The starting design was a 92-residue minibinder that laid its β-sheet against Cas5b, a type I-B CRISPR-associated protein from Clostridium. All structures and binding outcomes here were computed, and none was measured.

Target: MEAIAFKLSGRTAFFKKPDVNVNTYFTYNNIHRIALLGLLGALLGLEGYNQQSRRIREEGEKEELNYPEFYSKLKDLKVAIVPNGYNGYFVKKVQIFNNSVGYANSDGGLLNVREQWLENPSWDIYILDDDSIDKDLFKKLKNCIFNKECVYMPYLGKNDHAAEVDEPRIVQLNRIDKINHIDSLFINLNIQTGKGSHNGKRNFYFREAAPYSLNREHNFYEFREVIYTNFKLKNCDDMKNVYEEENKVLAFL

Starting binder: EREIRIRRDGDFYYFSFRERRRFGGIYIHGLDVWISRVRDGDDDYYYVYVDLEYSLDDDDDDARYIDSFYMFLDEEGFLFFLLFLFFLVFSS

Structure prediction before any mutation:
């Protein structure tokens, strides 16, 4: 089984949590599956949420097209995400903005907006070549990654956060059914930790509830518990789409 | 080695605690807390984001767990959270 592998990084990132706080916005610690598909969609020139909303309103299209184009065309793509931070954690800093321009009708008030940003985030990304999406589209995606081409500029969340796509390569993967550790982010499917680490280093365990899919009716995030750990693992029998590259075990999301 | 940092900017608070401390059956190694106060009429609400690093044993080689919490609290819930922080800092 072949996969595309590349390094995804930036100076900063902001994967905004969809909360109703108007003054402070927090980030997910890792690029999540939906944000990654959106980034790949930008490389390919696929429509995002904003373009879909404008097209529906201006062209009078029916609501039966519920997903933005990037998700419709890429939702079955299999991706693996390996954090390059300290045990899956990236440093977070809060940035303060004076938002007087965006509030022109409010004569007396400055609105200080605060955003939690990741600093120097970096991931190794793997994309499985498994015929899950249109073959010509996948070929175009491969060319975009290898030639550093894009229709839209890729971002790490919000458009202020330029994404760098580097070190593209093709890797050979072997599917595995007996899993005793995972070196990427994975979904918690009743997984239990065993004794010790698989790599002889101090054990670590990171978890976060992260967006995984969009519901059909409203395009709201559906969440899964995402884990990153070097513990030996038990009860992995229900895991699917797990592959090995050299000594690295990858769970595809 | 004990390290406490507190920063306030209007309705925004940041609290950082770095000390190996036994608390409730775990060993806390670090805590970062970001708090945003939101006023709505006569009521205050709080968005609280917490990064907690801890271990289950007092061994330096013991596993490190990192949990991230995001909470939306009314005034009563926030008071209980502040009491937790107070006991964390001042319990020995």
């Amino acid at each position: 089984m072949e996969a595309i592998a590349f390094k995804l990084s930036g100076r900063t990132a902001f994967f905004k949590k969809p909360d109703v706080n108007v003054n402070t916005y927090f980030t997910y610690n890792n690029i999540h599956r939906i944000a990654l598909l959106g980034l790949l969609g930008a490389l390919l020139g696929l429509e995002g949420y904003n373009q879909q909303s404008r097209r529906i309103r201006e062209e009078g299209e029916k609501e039966e097209l519920n997903y933005p184009e990037f998700y419709s065309k890429l939702k079955d793509l299999k991706v693996a995400i390996v954090p390059n931070g300290y045990n899956g954690y990236f440093v977070k800093k809060v940035q303060i903005f004076n938002n007087s321009v965006g509030y022109a009708n409010s004569d007396g008030g400055l609105l200080n907006v605060r955003e939690q940003w990741l600093e120097n985030p970096s991931w190794d990304i793997y994309i499985l070549d498994d015929d899950s999406i249109d073959k010509d589209l996948f070929k175009k995606l491969k060319n975009c990654i290898f030639n550093k081409e894009c229709v839209y500029m890729p971002y790490l969340g919000k458009n202020d956060h330029a994404a760098e796509v580097d070190e593209p390569r093709i890797v050979q993967l072997n599917r595995i059914d007996k899993i005793n550790h995972i070196d990427s982010l994975f979904i918690n499917l009743n997984i239990q930790t065993g004794k010790g680490s698989h790599n002889g280093k101090r054990n670590f365990y990171f978890r976060e509830a992260a967006p995984y899919s969009l519901n059909r009716e409203h395009n709201f995030y559906e969440f899964r518990e995402v884990i990153y750990t070097n513990f030996k693992l038990k009860n992995c029998d229900d895991m699917k789409n797990v592959y090995e590259e050299e000594n690295k075990v990858l769970a595809f999301l | 080695e004990r390290e406490i940092r507190i920063r306030r900017d209007g309705d925004f608070y940041y609290f950082s605690f770095r000390e190996r401390r036994r608390f409730g059956g775990i060993y806390i190694h670090g805590l970062d807390v970001w708090i945003s106060r939101v006023r709505d009429g006569d009521d205050d609400y709080y968005y609280v984001y917490v990064d907690l690093e801890y271990s289950l044993d007092d061994d330096d080689d013991d596993a490190r767990y990192i949990d991230s919490f995001y909470m939306f609290l009314d005034e009563e819930g926030f008071l209980f959270f502040l009491l937790f922080l107070f006991f964390l800092v001042f319990s020995s």

Binder strand 6 paired with the target backbone at N203 and Y205. Across the sheet, binder F12, W34 and Y49 covered a patch around target T24, F26 and V94, while binder D9, D51 and D67 formed salt bridges with target R114, K92 and R207, respectively.

## Variant 1: G30F, L88V

Neither G30 in binder strand 4 nor L88 in the helix had a steady target contact. What the pair of mutations did to predicted binding was strengthen it greatly, making this the current lead. F30 packed against target Y89, and binder D32, E53 and D62 picked up target Y89, Y86 and R202, respectively. V88 stayed out of contact, so the new aromatic packing seemed the likelier cause, though it was not tested alone.

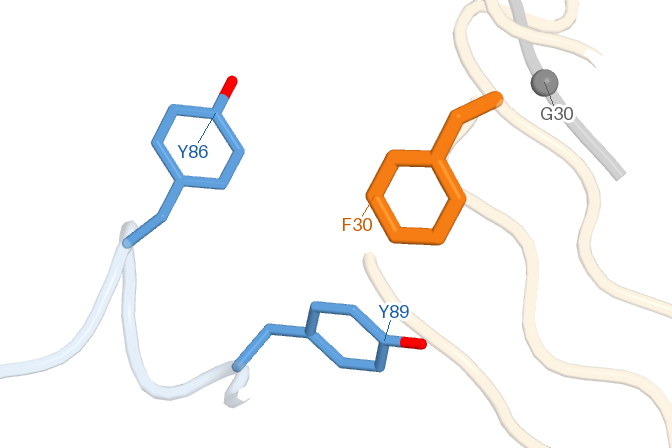
G30F is shown near target Y86 and Y89, with the old residue gray, the new one orange and the target's residues blue. Each close-up shows one of several predicted models, with close polar atoms joined by dashes; some don't hold up in repeat predictions, and the text doesn't count them.

## Variant 2: F87S, S92N

Binder F87 in the helix and S92 at the chain's end both lay off the interface. The modelled hold was neither tighter nor looser, and the current lead stayed. Neither replacement reached the target, which probably explains the indifference.

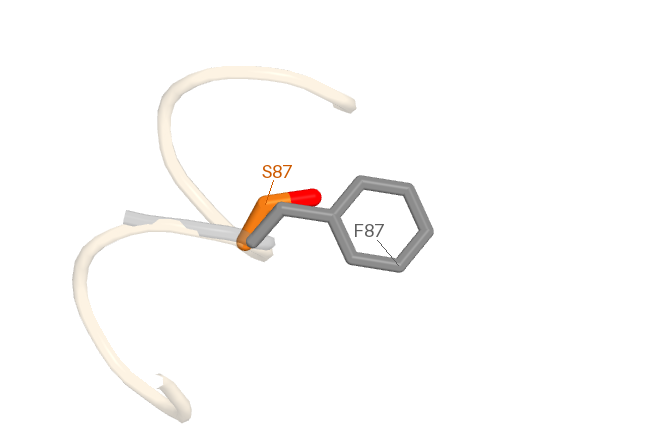
F87S is shown with no target residue close enough to draw.

## Variant 3: F12L, S36D, R64E, I66L

Binder F12 touched target T24, V94 and R114, and S36 hydrogen-bonded to target T24. In strand 6, R64 sat beside the like-charged target R202, and I66 nestled against target Y86, Y89 and F206. With all four mutations in place, the binder was predicted to bind about the same, so none was kept.

L12 retained its partners, D36 hydrogen-bonded to target N23, and E64 formed a salt bridge with target R202. However, L66 lost target Y86, and binder D51 lost its hydrogen bond to target Y89. Gains and losses may have cancelled.

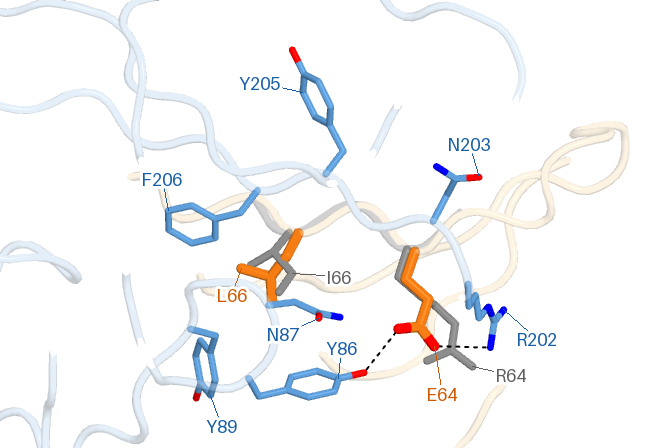
R64E and I66L are shown with target Y86, Y89, R202 and F206.

## Variant 4: F30S, Y49H

Binder F30 rested on target Y89, and Y49 in strand 5 on target F26 and Q116. These mutations weakened predicted binding and were dropped. H49 kept target F26 and hydrogen-bonded to target K17, but S30 made no lasting contact, and binder D32 and D51 stopped hydrogen-bonding to target Y89. Uncovering that tyrosine was a plausible cost, although H49 may have contributed.

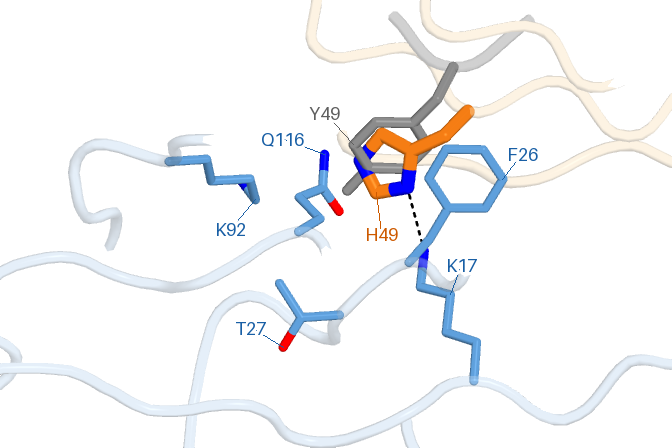
Y49H is shown with target K17, F26 and Q116.

## Variant 5: E53R, R64K

Binder E53 in strand 5 hydrogen-bonded to target Y86, while R64 lay against target R202 and paired with the target backbone. The predicted hold was far looser than the current lead's. No reliable pose emerged, so new contacts could not be read. Reversing an acid's charge may have been unfavorable against such a basic site.

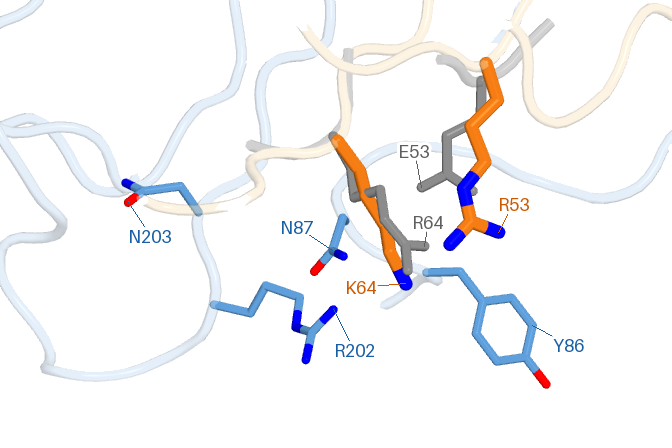
R64K and E53R are shown with target Y86, N87, R202 and N203.

## Variant 6: Y49H, E53I, D62S, Y65R

Binder Y49 touched target F26 and Q116, while binder E53, D62 and Y65 engaged target Y86, R202 and Y205, respectively. With these replaced, the binder was expected to bind far worse, and the current lead stood. Its placement was too uncertain to assign contacts. Removing aromatic and acidic groups together may have undone too much at once.

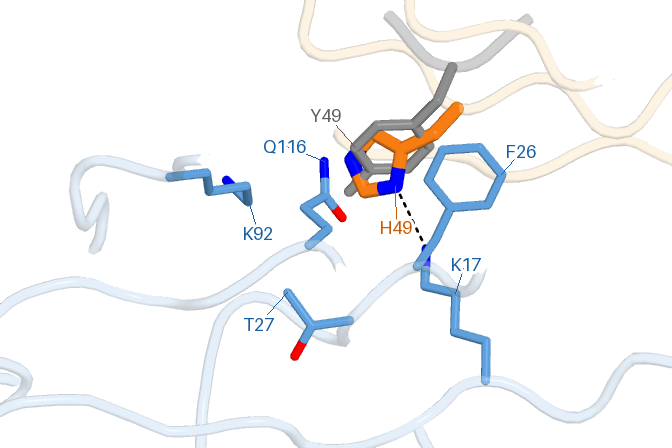
Y49H is shown among target K17, F26, K92 and Q116.

## Variant 7: Y49S, L83S

The ring of binder Y49 leaned on target F26 and Q116, whereas helix residue L83 had no target partner. The mutations strengthened predicted binding, and both entered the current lead. S49 still touched target F26 and now hydrogen-bonded to target Q116, while binder W34, S36 and Y47 gained packing. A small polar side chain may have let its neighbors settle closer, though the share due to S83 remained unknown.

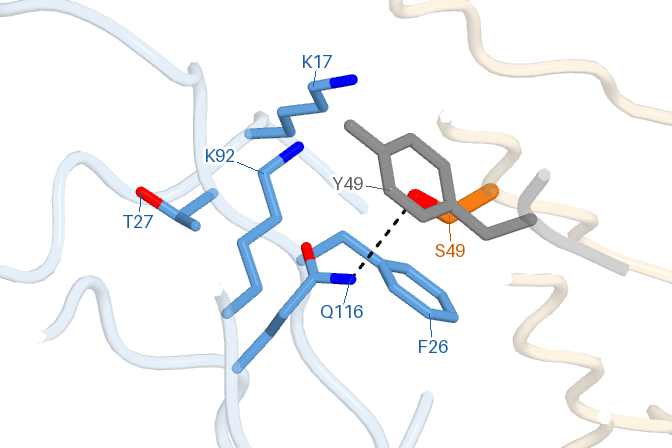
Y49S is shown with target F26, K92 and Q116.

## Variant 8: S36Y, D61Q, I66L, S68Y

Binder S36 touched target T24 and F26, loop residue D61 met target G196 and N203, and I66 lay against target Y86, Y89 and F206. Binder S68 hydrogen-bonded to target K92 and the R207 backbone. The computed hold became much looser, and the set was discarded.

Y36 and Y68 found packing, but Q61 only grazed target N203, and neither L66 nor Y68 paired with target R207. Since I66L had preserved that pairing in variant 3, the bulky tyrosines may have pried the strands apart.

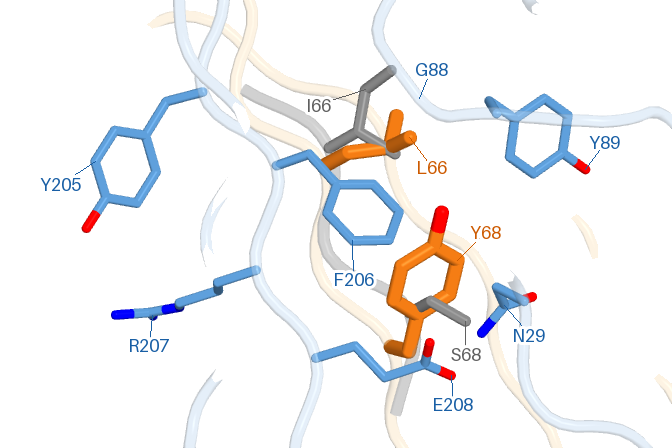
I66L and S68Y are shown with target Y89, F206, R207 and E208.

## Variant 9: E19G, D40R, L52V, F86L

These binder positions, in a loop, strand 4, strand 5 and the helix, all lacked steady target contacts. With the mutations in place, the binder was predicted to bind better and became the current lead. The new residues made no steady contacts either, and binder S36 slipped off target F26. The contacts did not explain the gain.

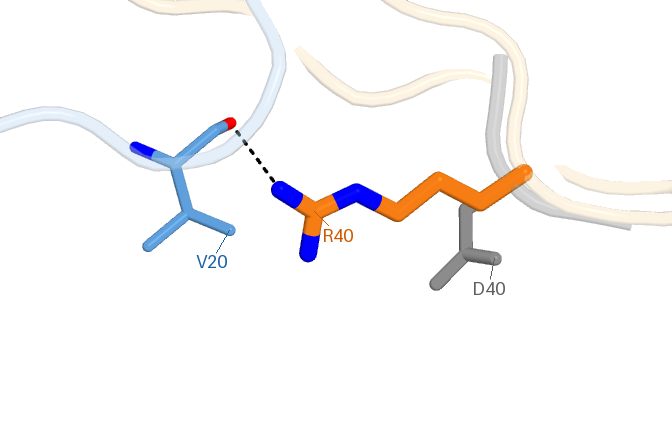
D40R is shown with target V20.

## Variant 10: D9N, F30Y, A63D, Y70F

Binder D9 formed a salt bridge with target R114, F30 covered target Y89, and A63 touched target N203 and F231. Binder Y70 hydrogen-bonded to target D19. Together the mutations weakened predicted binding and were not kept.

Y30 still packed and D63 added a hydrogen bond to target N203, but N9 traded its salt bridge for hydrogen bonding, F70 lost target D19, and binder D51 left target Y89. Those polar losses could have outweighed the gains.

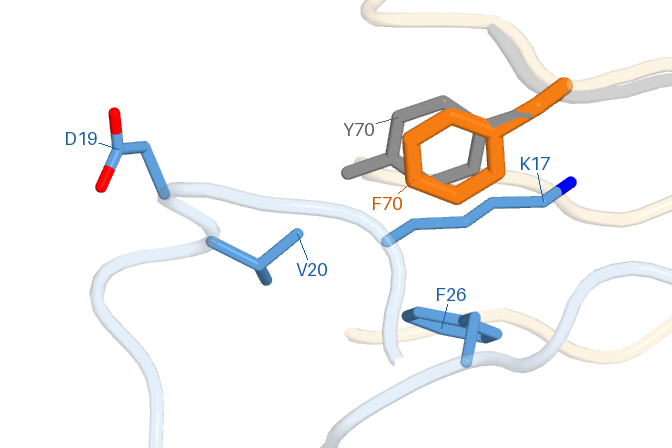
Y70F is shown with target K17, D19, V20 and F26.

## Variant 11: F30V, E53Q, D62Y, I66Y

Binder F30, E53 and I66 between them held target Y86, Y89 and F206, while D62 paired with target R202. The modelled grip was far looser, leaving the current lead unchanged. V30 lost contact, Q53 merely brushed target Y89, and Y62 gave up the salt bridge. Y66 kept its backbone pairing but touched target N87 instead of Y86. A poorer fit around the target's tyrosines seemed likely.

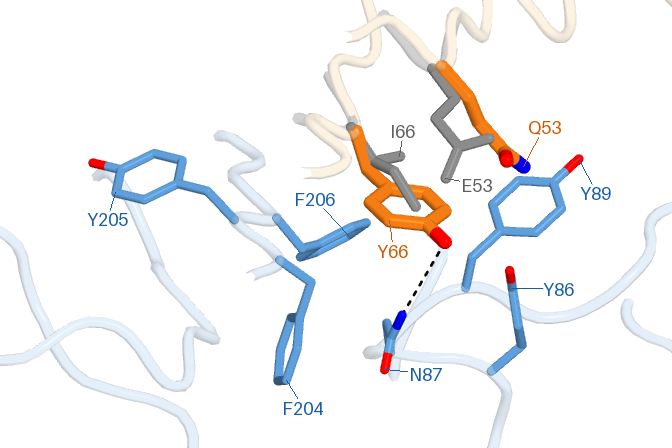
I66Y and E53Q are shown with target Y86, N87, Y89 and F206.

## Variant 12: I26K, F80S

Binder I26 in strand 4 and F80 in the helix had no regular target partners. With both made polar, predicted binding was about the same, and neither mutation was retained. Both positions stayed out of contact. Binder D62 lost its salt bridge and Y70 its hydrogen bond to target D19, suggesting that neither was essential.

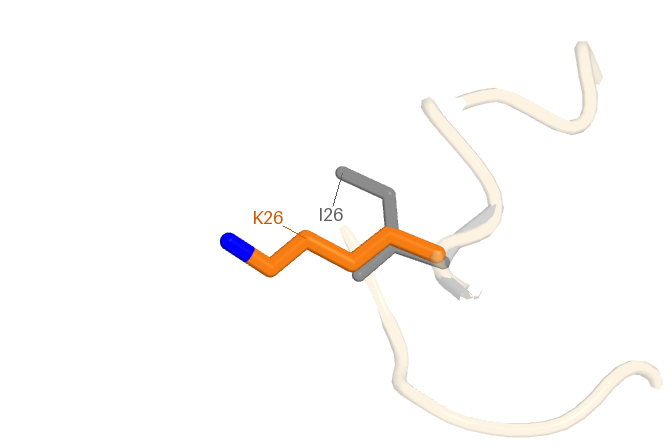
I26K is shown without any target residue in drawing range.

## Variant 13: D62G, F80S

Binder loop residue D62 formed a salt bridge with target R202, while F80 lay off the interface. These mutations left predicted binding essentially as it was, so the current lead remained. G62 scarcely reached target R202. A loop salt bridge may add little when water competes for both charges.

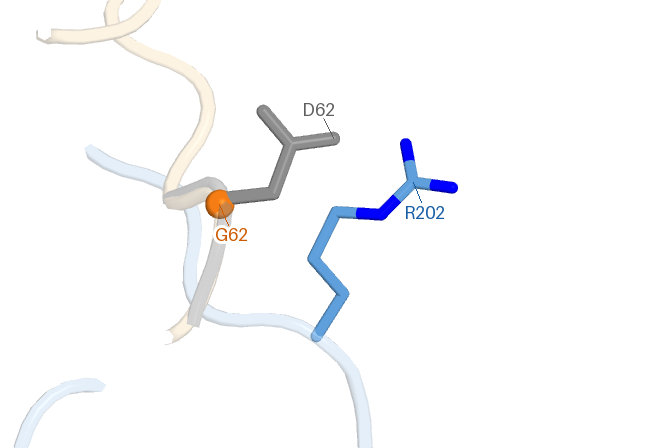
D62G is shown with target R202.

## Variant 14: R40E, I66R

Binder R40 had no steady contact, whereas I66 sat among target Y86, Y89 and F206. The predicted hold was far looser, and both mutations were dropped. E40 remained out of contact. R66 kept the backbone pairing, but both it and binder E53 lost target Y86. A long, charged side chain probably suited this aromatic cluster poorly, though R40E could also have mattered.

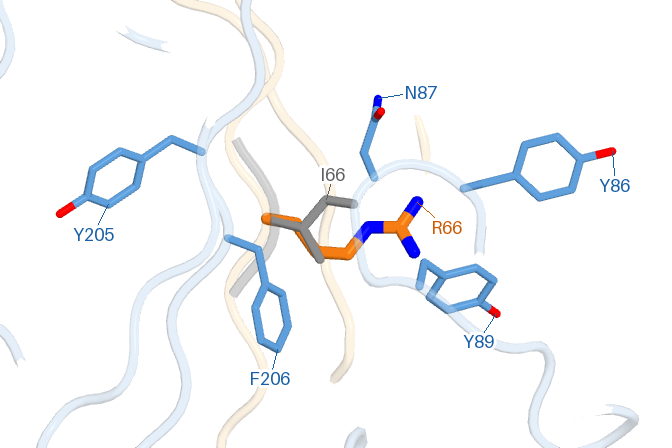
I66R is shown with target Y86, Y89 and F206.

## Variant 15: D51T, Y54E

In binder strand 5, D51 hydrogen-bonded to target Y89 and formed a salt bridge with target K92, while Y54 had no steady partner. With both replaced, the binder was expected to bind far worse than the current lead. T51 managed only a hydrogen bond to target K92, E54 made no contact, and binder S49 and I66 lost interactions too. Losing the carboxylate was a likely cause, but Y54E might also have disturbed the sheet.

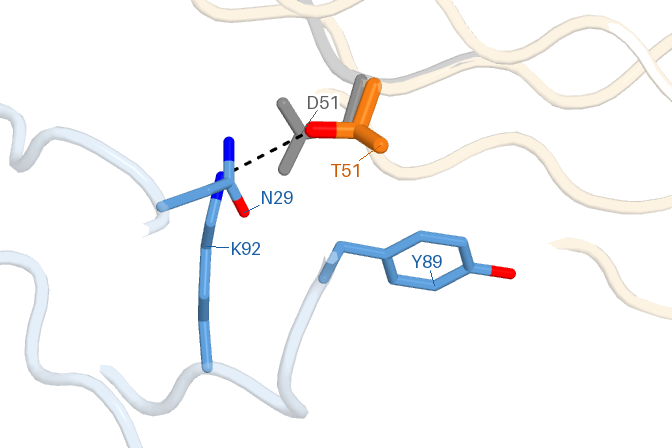
D51T is shown with target N29, Y89 and K92.

## What the predictions favored

The best design was variant 9, predicted to bind far better than the start, with a confidently modelled interface. It carried E19G, G30F, D40R, Y49S, L52V, L83S, F86L and L88V.

Final binder: EREIRIRRDGDFYYFSFRGRRRFGGIYIHFLDVWISRVRRGDDDYYYVSVDVEYSLDDDDDDARYIDSFYMFLDEEGFLFFLSFLLFVVFSS

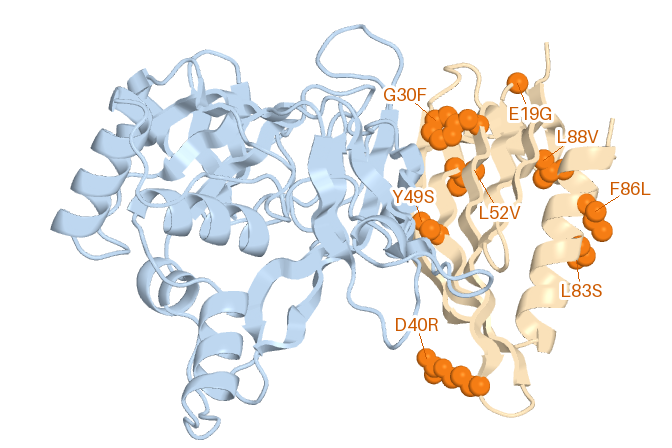
The final complex is shown with the target pale blue, the binder pale orange and the side chains that differ from the start as orange spheres.

The predictions favored a binder strand paired with target N203, Y205 and R207, plus close coverage of target Y86, Y89 and F206. On the binder, that meant an aromatic at 30, a branched hydrophobe at 66, and acids at 51 and 53. Binder F12 and W34 covered the patch around target V94, small polar residues suited positions 49 and 68, and D9 and D67 met target arginines.

Because mutations came in groups, these preferences remain inferences. The binder's loop salt bridge at 62 looked dispensable. The predictions disfavored combinations that shrank binder F30, removed the acid at 51 or 53, put arginine or tyrosine at 66, or crowded 36 and 68 with large rings.